A helical minibinder against a ketosteroid isomerase-like protein

Our target was a ketosteroid isomerase-like protein from Tumebacillus, possibly just one domain of it.

The target sequence: MQHPNEQLLAKFYTAFQQNDYDAIAECYHEDAQFSDDMFENLRGDEVRAMWHMFTRGQASDKKMTFQVIDADDHRGRGRWHIDYHFSVTGRPIHNDIESEFRFVDGKIISHHDSFDFGRWTRQAFGFKGIFMVLGPIRSKVQQKIRETLQAHHVKNAEAVRVKAT

The site was built mostly from helices and loops, with aromatic and aliphatic side chains interspersed with basic ones. Facing it was a minibinder of 75 residues, which made contact through two helices.

The starting binder: MSKEEEDAYIEFRIFELSTALILIDASMEFVEEMRKSNPANSKILAEIAEELSEYKSTVESALNALIEYRERRNQ

This is the structural model for those sequences.
Amino acid sequence: MQHPNEQLLAKFYTAFQQNDYDAIAECYHEDAQFSDDMFENLRGDEVRAMWHMFTRGQASDKKMTFQVIDADDHRGRGRWHIDYHFSVTGRPIHNDIESEFRFVDGKIISHHDSFDFGRWTRQAFGFKGIFMVLGPIRSKVQQKIRETLQAHHVKNAEAVRVKAT
Amino acid sequence: MSKEEEDAYIEFRIFELSTALILIDASMEFVEEMRKSNPANSKILAEIAEELSEYKSTVESALNALIEYRERRNQ
């Protein structure tokens, strides 16, 4: 018998595959945390802003597949593969991501994705990507990306408040 | 394409260009550190830095143009 949290993860990945932001948001607890090799410790509205950007802003050439590995009352695992083009360089990306989840009350409360960042940078930038994999450089990149997303979130939150009033 | 979809597309492109700039800047810093410690390889490291600088110029121009476009749309 399939665990409800396995069904939740299948719903989440299917929603991402279909660029269905509203369905993705329904899968998350309102105080959820997300992190991966680029985004460090996004919380709440920051998580929603990221998924809004990736589902409504990403080019239509993405092809995504997934597998729910397992889940219980507290934890879940999945993996997914995505093919797309990095628009800055036009180079093809073939990325493989491992996902770890935690659940509260049938919602995702914590979501960590990991992938081979060095492989991604080599695909995205070619031979220059070799220089982008060092640990101190990665930490600086993660901090700057978080600052950039936070600026994006402030603008989106203001636009949402205006619509709601 | 709806305005909402176009707005999201613009924000995604700004995110991608900003991310690329961060990666390019970090790479240029690392190449300069390597040049200081590897004088025997200074020529090839300078060529790499020049290519990174050309990428930076291109990405900065695209990013600035897109930010300006977004600001005009919000007026």

Every structure and change in binding here was a computer prediction, never an experimental observation. Each step mutated the best design so far, the template. Mutated residues always belong to the binder, and the partners they touch to the target.

1. We began in the first helix with Ile22 to Asp. The isoleucine had rested against the target's Val141 and Lys144. Computed binding went down, and the model could no longer place the binder reliably. Pressing a carboxylate against valine probably cost more than the nearby lysine could repay.

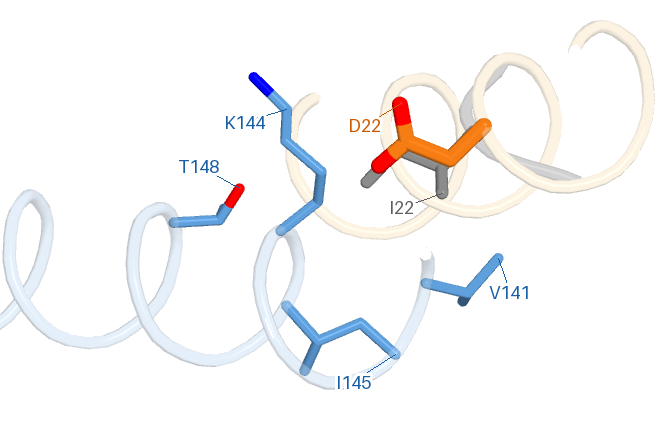
Ile22 to Asp near Val141, Lys144 and Ile145, with the old side chain gray, the new one orange and target residues blue. Each close-up shows one of several predicted models, with close polar atoms joined by dashes; the text follows the consensus of the predictions, so the two can differ.

2. Next came Phe15 to Val, where the ring had sat among the target's Phe39, Met53, Phe54 and Ile145. Predicted affinity fell, and the docking became uncertain. Valine is also hydrophobic, but was likely too small to fill that pocket.

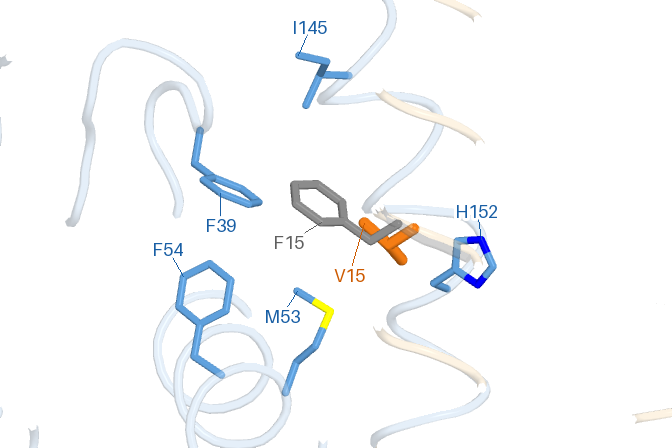
Phe15 to Val among Phe39, Met53, Phe54 and Ile145.

3. Ala26 to Glu lengthened a side chain that had touched the target's Ile137. The prediction hardly moved, so the template stayed. The glutamate kept that contact, reached Lys140 and Val141, and formed a salt bridge with Lys144. Losses elsewhere, including the bridge from binder Glu4 to target Arg56, may have cancelled the gain.

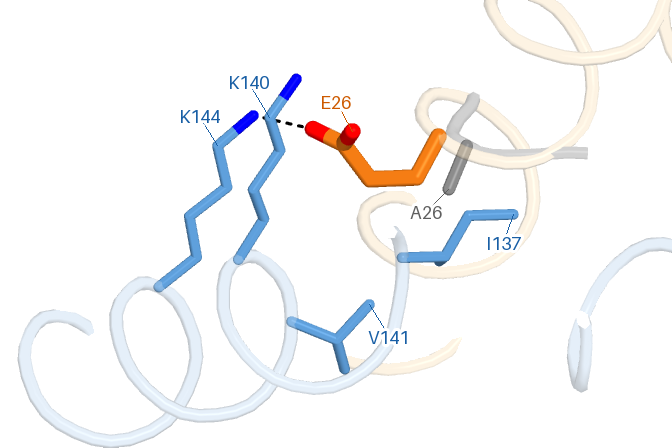
Ala26 to Glu beside Ile137, Lys140, Val141 and Lys144.

4. Glu11 to Arg reversed the charge of a residue that had leaned on the target's His152 and hydrogen-bonded to it. This design came out behind in the prediction, with no dependable placement. A long, positive side chain may have been unwelcome so near the target's Lys155.

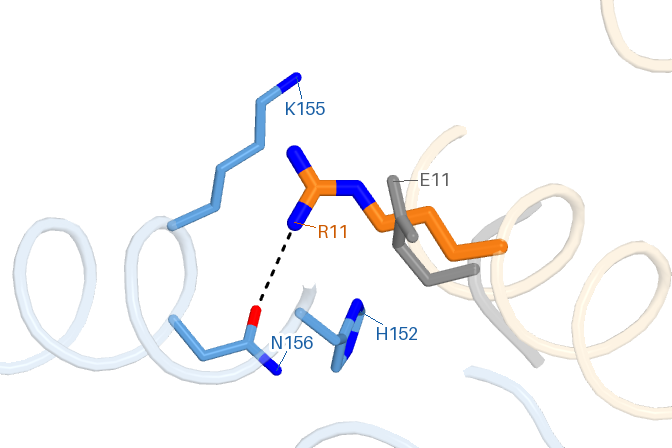
Glu11 to Arg near His152, Lys155 and Asn156.

5. This step combined Ile22 to Asp, Ile24 to Asn and Leu52 to Gln. Ile22 had met the target's Val141 and Lys144, Ile24 had grazed Phe125 and Met132, and Leu52, in the second helix, had lain against Lys128. The result scored below the template in predicted binding, and its pose was unresolved. Asp22 alone had done likewise, so we learned little about its companions.

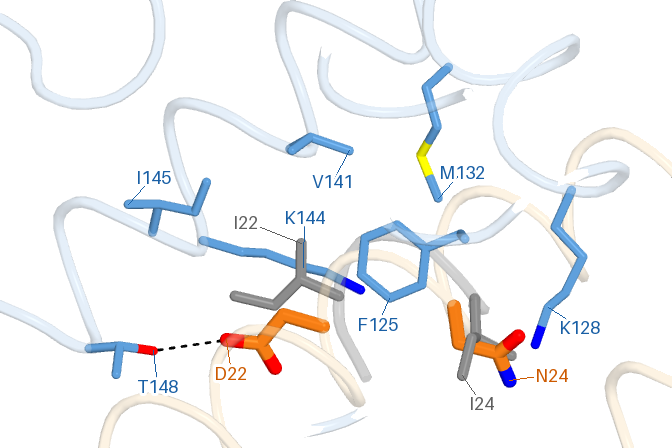
Ile22 to Asp and Ile24 to Asn, with Phe125, Met132, Val141 and Lys144.

6. Ile22 to Asp was then paired with Phe30 to Ile. Ile22 had contacted Val141 and Lys144, while Phe30 had nestled against the target's Phe131, Leu134 and Ile137. Computed binding dropped, leaving no trustworthy complex. Again the aspartate could have been explanation enough.

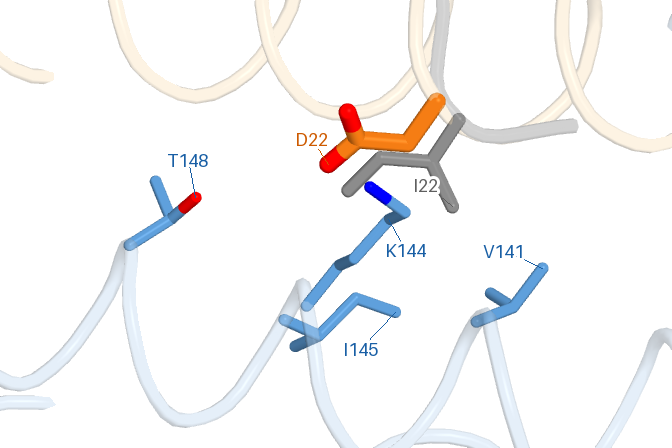
Ile22 to Asp beside Val141, Lys144, Ile145 and Thr148.

7. Ile48 to Leu swapped isomers in the second helix, against the target's Phe127 and Phe131. Predicted affinity was about level, and the template was retained. Leucine held only Phe131, and some contacts faded elsewhere, including that of binder Val31 with the same ring. Either hydrophobic shape apparently sufficed.

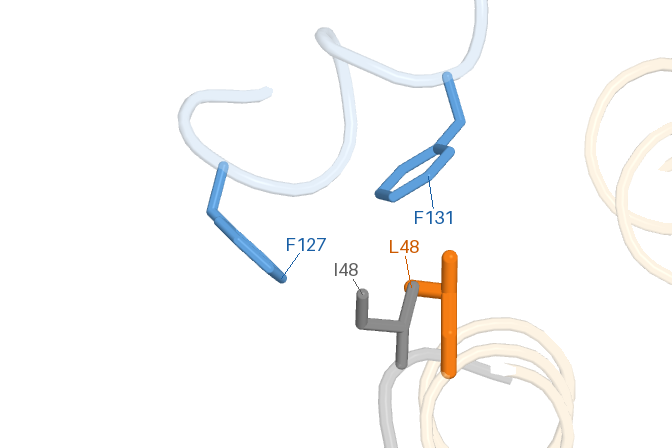
Ile48 to Leu beside Phe127 and Phe131.

8. Ile22 to Thr came with Leu23 to Tyr. Ile22 had sat on the target's Val141 and Lys144, and Leu23 among Trp120, Phe125, Met132 and Val141. The variant was expected to be a weaker binder, and its position was doubtful. Both mutations brought hydroxyls into greasy surroundings, and either could have been responsible.

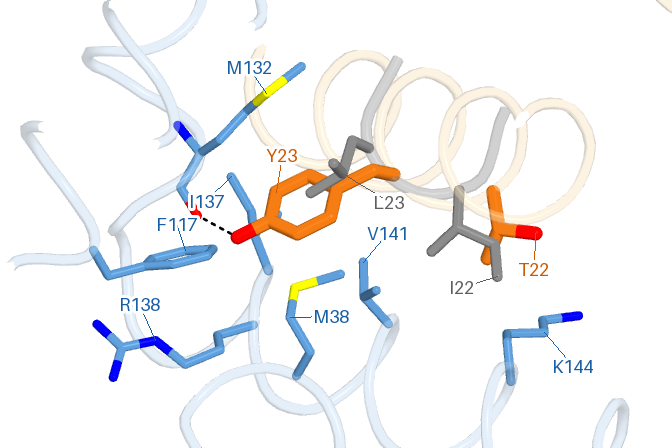
Leu23 to Tyr and Ile22 to Thr, with Phe117, Met132, Val141 and Lys144.

9. Here we had Glu16 to Leu, Ile22 to Val and Ser27 to Ala. The original residues had, respectively, hydrogen-bonded to the target's Ser87, covered Val141 and Lys144, and touched Met132. Predicted affinity fell, without a settled pose. Removing the hydrogen bond or trimming Ile22 might have explained it, but the effects could not be separated.

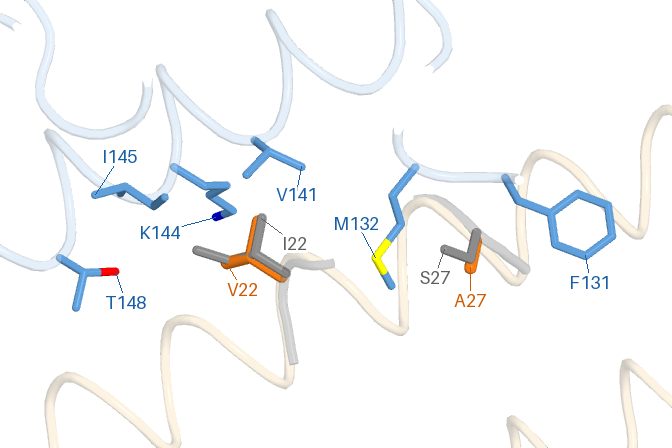
Ile22 to Val and Ser27 to Ala, with Phe131, Met132, Val141 and Lys144.

10. Glu4 to Ala was joined by Ala20 to Leu. Glu4 had formed a salt bridge with the target's Arg56, and Ala20 had sat against Val88. In the prediction the pair came out behind, and could not be docked with confidence. The missing charge, crowding by leucine, or both may have mattered.

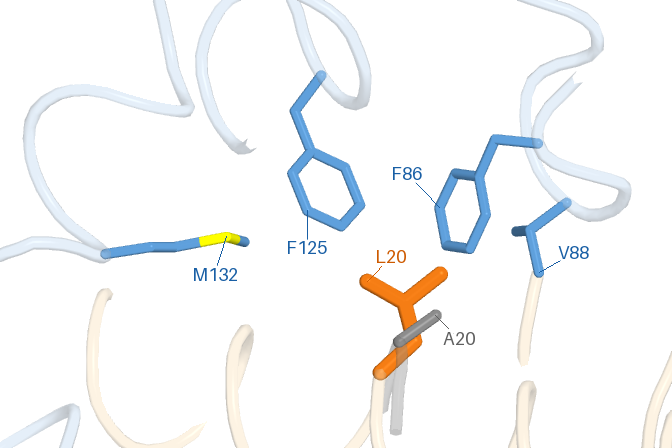
Ala20 to Leu near Phe86, Val88, Phe125 and Met132.

11. Ala8 to Tyr arrived with Leu17 to His. Ala8 had touched the target's Arg56, and Leu17 its Val88. Computed binding went up sharply, and this became the template. Tyr8 lay against both His52 and Arg56, while His17 stayed on Val88. Binder Val59 also reached Val88, Phe15 traded Phe54 and Ile145 for Leu149, and Arg13 lost its hydrogen bond to Ser87. An aromatic ring suits histidine and arginine neighbors, making Tyr8 a plausible contributor, though neither mutation was tested alone.

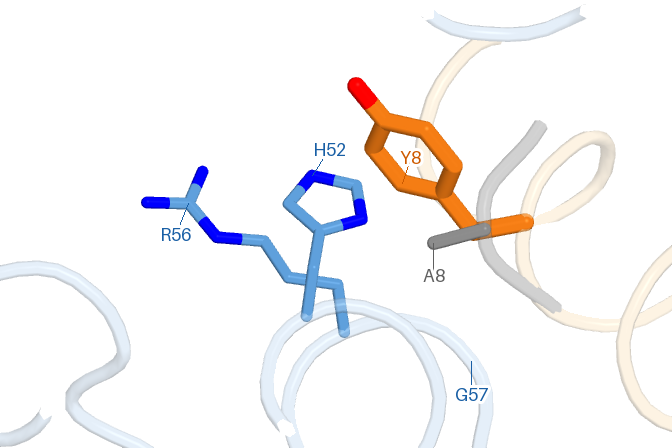
Ala8 to Tyr beside His52, Arg56 and Gly57.

12. That template received Phe12 to Glu, Arg13 to Ile and Phe30 to Tyr. Phe12 had covered the target's Met53, Phe54, Gly57 and Gln58, while Arg13 had only brushed Ser87, and Phe30 had skimmed Phe131 and Val133. Predicted affinity fell steeply. Glu12 hydrogen-bonded to Gln58 but lost Phe54; Ile13 met Ser87, and Tyr30 met Val133. Replacing a ring with a charge on a hydrophobic patch was the likeliest cost, although unproven.

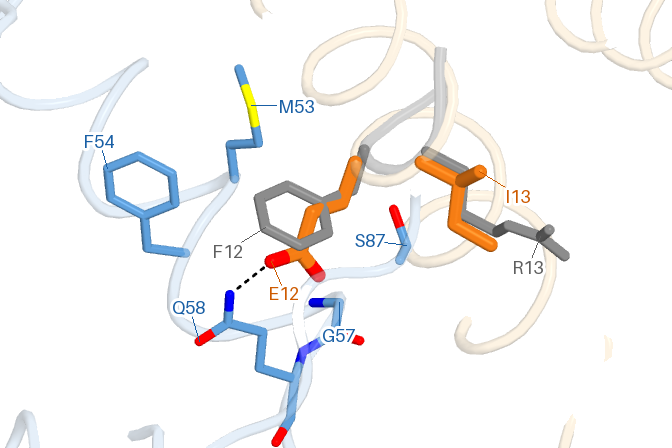
Phe12 to Glu and Arg13 to Ile, with Met53, Phe54, Gln58 and Ser87.

13. Next were Glu16 to Tyr, Leu23 to Tyr and Val59 to Phe. Glu16 had touched the target's Phe86 and hydrogen-bonded to Ser87, Leu23 had met Trp120 and Phe125, and Val59 had met Val88. The design scored far below the template in predicted binding, with no reliable arrangement. Together, the rings may have overcrowded the interface.

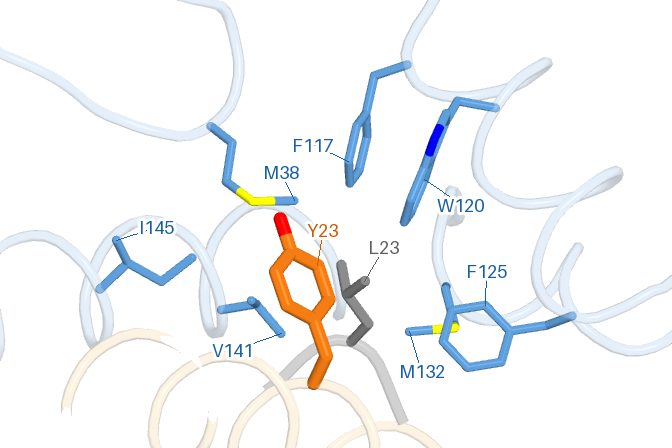
Leu23 to Tyr among Phe117, Trp120, Phe125 and Met132.

14. Ala20 to Leu returned, with Phe30 to Leu and Ile48 to Met. Ala20 had fitted against the target's Val88 and Phe125, Phe30 had lightly touched Phe131 and Val133, and Ile48 had rested on Phe131. A much weaker binder was expected, its placement unclear. Leu20 was shared with step 10, suggesting, without proving, that space there was tight.

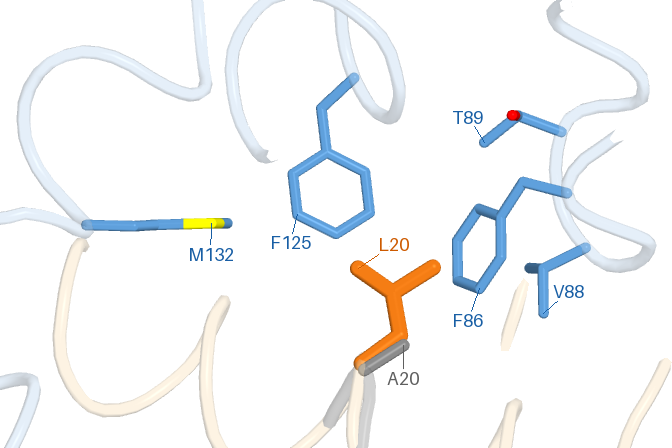
Ala20 to Leu near Val88, Thr89 and Phe125.

15. We then had Glu11 to Asp, Ile24 to Val and Glu51 to Tyr. Glu11 had leaned on the target's His152, while Ile24 and Glu51 had only just reached Met132 and Lys128, respectively. Computed binding held steady, and none was carried forward. Asp11 and Val24 kept the same partners, and Tyr51 lay along Lys128 and hydrogen-bonded to it. Unlike arginine, aspartate preserved the negative charge at position 11, perhaps explaining its tolerance.

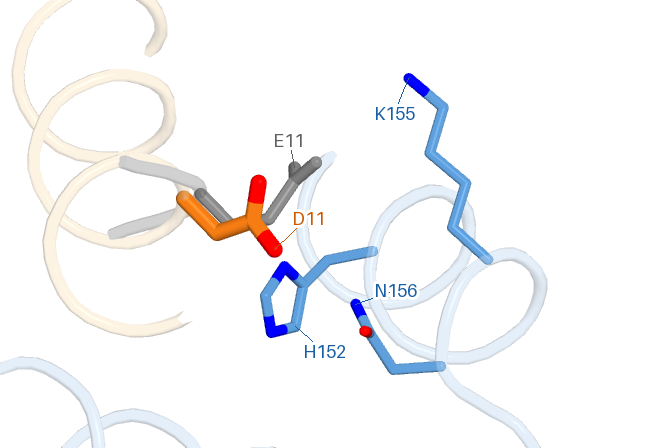
Glu11 to Asp near His152, Lys155 and Asn156.

16. Tyr55 to Phe removed a hydroxyl from a ring set against the target's Phe125 and Lys128. Predicted affinity rose, giving a new template. Phe55 kept both partners and added Thr89, while binder Ser27 reached Phe131. Without a polar group to bury, the ring presumably settled more comfortably.

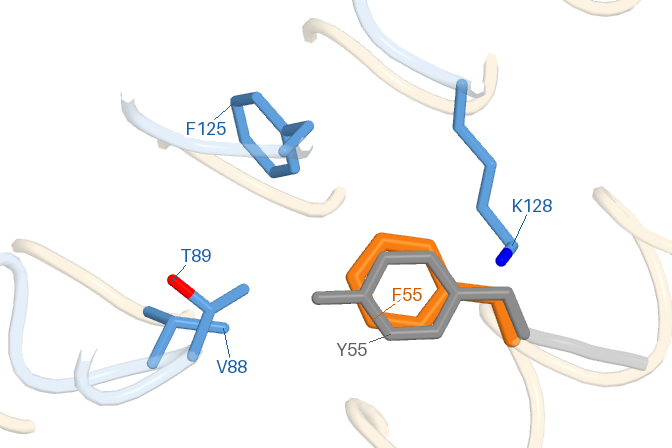
Tyr55 to Phe among Thr89, Phe125 and Lys128.

17. This step brought Tyr9 to Phe, Glu11 to Tyr and Leu23 to Phe. Tyr9 had touched the target's Ala59, Glu11 its His152, and Leu23 its Phe117, Trp120 and Phe125. The combination came out far behind in the prediction. Phe9 merely grazed Gly57, Tyr11 moved to Met53 and Asn156, and Phe23 added Thr121, Met132 and Val141, while binder Ser27 lost Phe131. The added contacts did not explain the drop; strain around Phe23 or the missing acid at 11 might have.

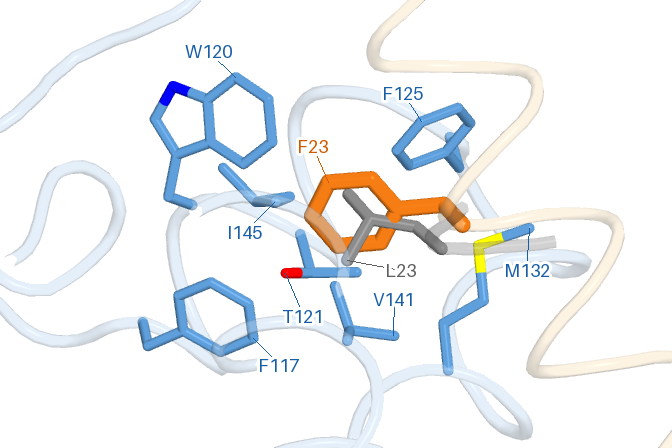
Leu23 to Phe among Phe117, Trp120, Phe125 and Met132.

18. Tyr9 to Asn replaced the ring resting on the target's Ala59. Computed binding was essentially unchanged, so tyrosine stayed. Asn9 instead hydrogen-bonded to the backbone of Gly57, apparently an even trade.

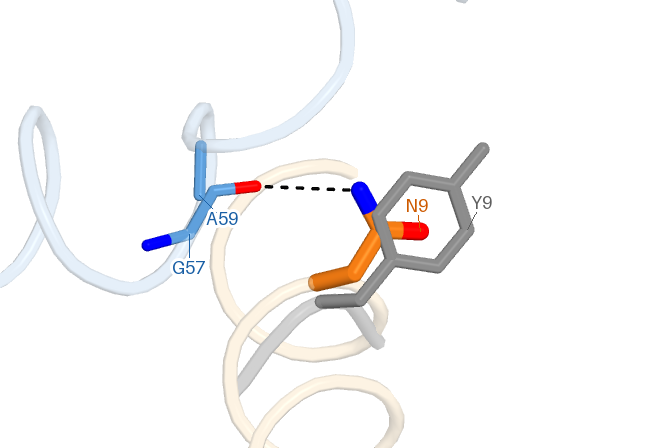
Tyr9 to Asn beside Gly57 and Ala59.

19. Ser27 to Ala was combined with Glu51 to Asp and Tyr69 to Glu. Ser27 had touched the target's Phe131 and Met132, Glu51 had brushed Phe127 and Lys128, and Tyr69 had no consistent partner. Predicted binding scored above the template's, and all three were kept. Ala27 held the same contacts, Asp51 formed a salt bridge with Lys128, and Glu69 still had no regular partner. Elsewhere, binder Glu11 bridged to Lys155, Phe15 regained Phe54, and Ser18 reached Thr148. A nonpolar alanine and better charge pairing may both have helped, but the credit could not be divided.

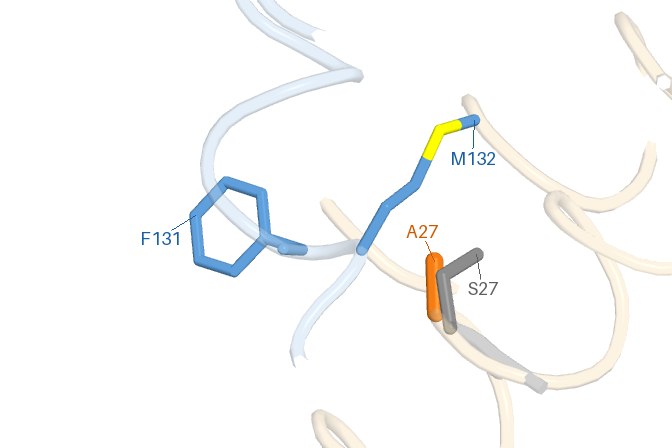
Ser27 to Ala beside Phe131 and Met132.

That design was the best overall, carrying Tyr8, His17, Ala27, Asp51, Phe55 and Glu69. It had a confidently modelled interface and was expected to be a much stronger binder than the start.

The final binder: MSKEEEDYYIEFRIFEHSTALILIDAAMEFVEEMRKSNPANSKILAEIAEDLSEFKSTVESALNALIEERERRNQ

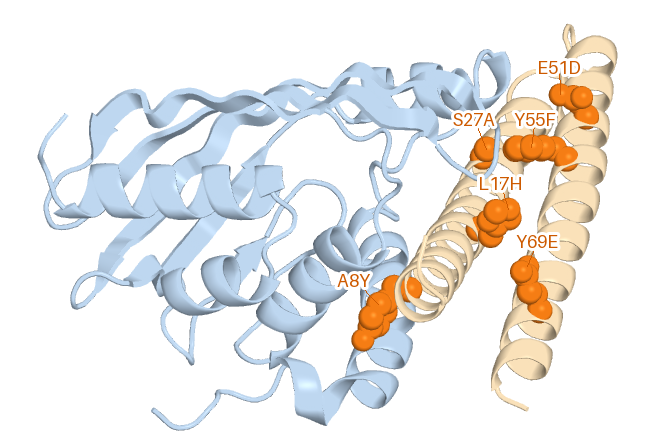
The final complex, target pale blue and binder pale orange, with side chains that differ from the start as orange spheres.

So what did the predictions favor against this target? Above all, they favored well-fitted hydrophobic side chains: the binder's large Phe15 in the pocket around the target's Phe39 and Met53, Ile22 against Val141, and a hydroxyl-free Phe55 beside Phe125. Evidence from combined mutations also supported the binder's Tyr8 against His52 and Arg56, Phe12 against Phe54, Leu23 beside Trp120, and small alanines at 20 and 27.

Around that core, the preferred design set acids at binder positions 4, 11, 29 and 51 opposite the target's Arg56, Lys155, Lys140 and Lys128, with Glu16 hydrogen-bonding to Ser87. The predictions argued against an acid at 22, a small side chain at 15 and arginine at 11, and more tentatively against extra bulk at 20 or 23. Added contacts alone were no promise of higher predicted affinity.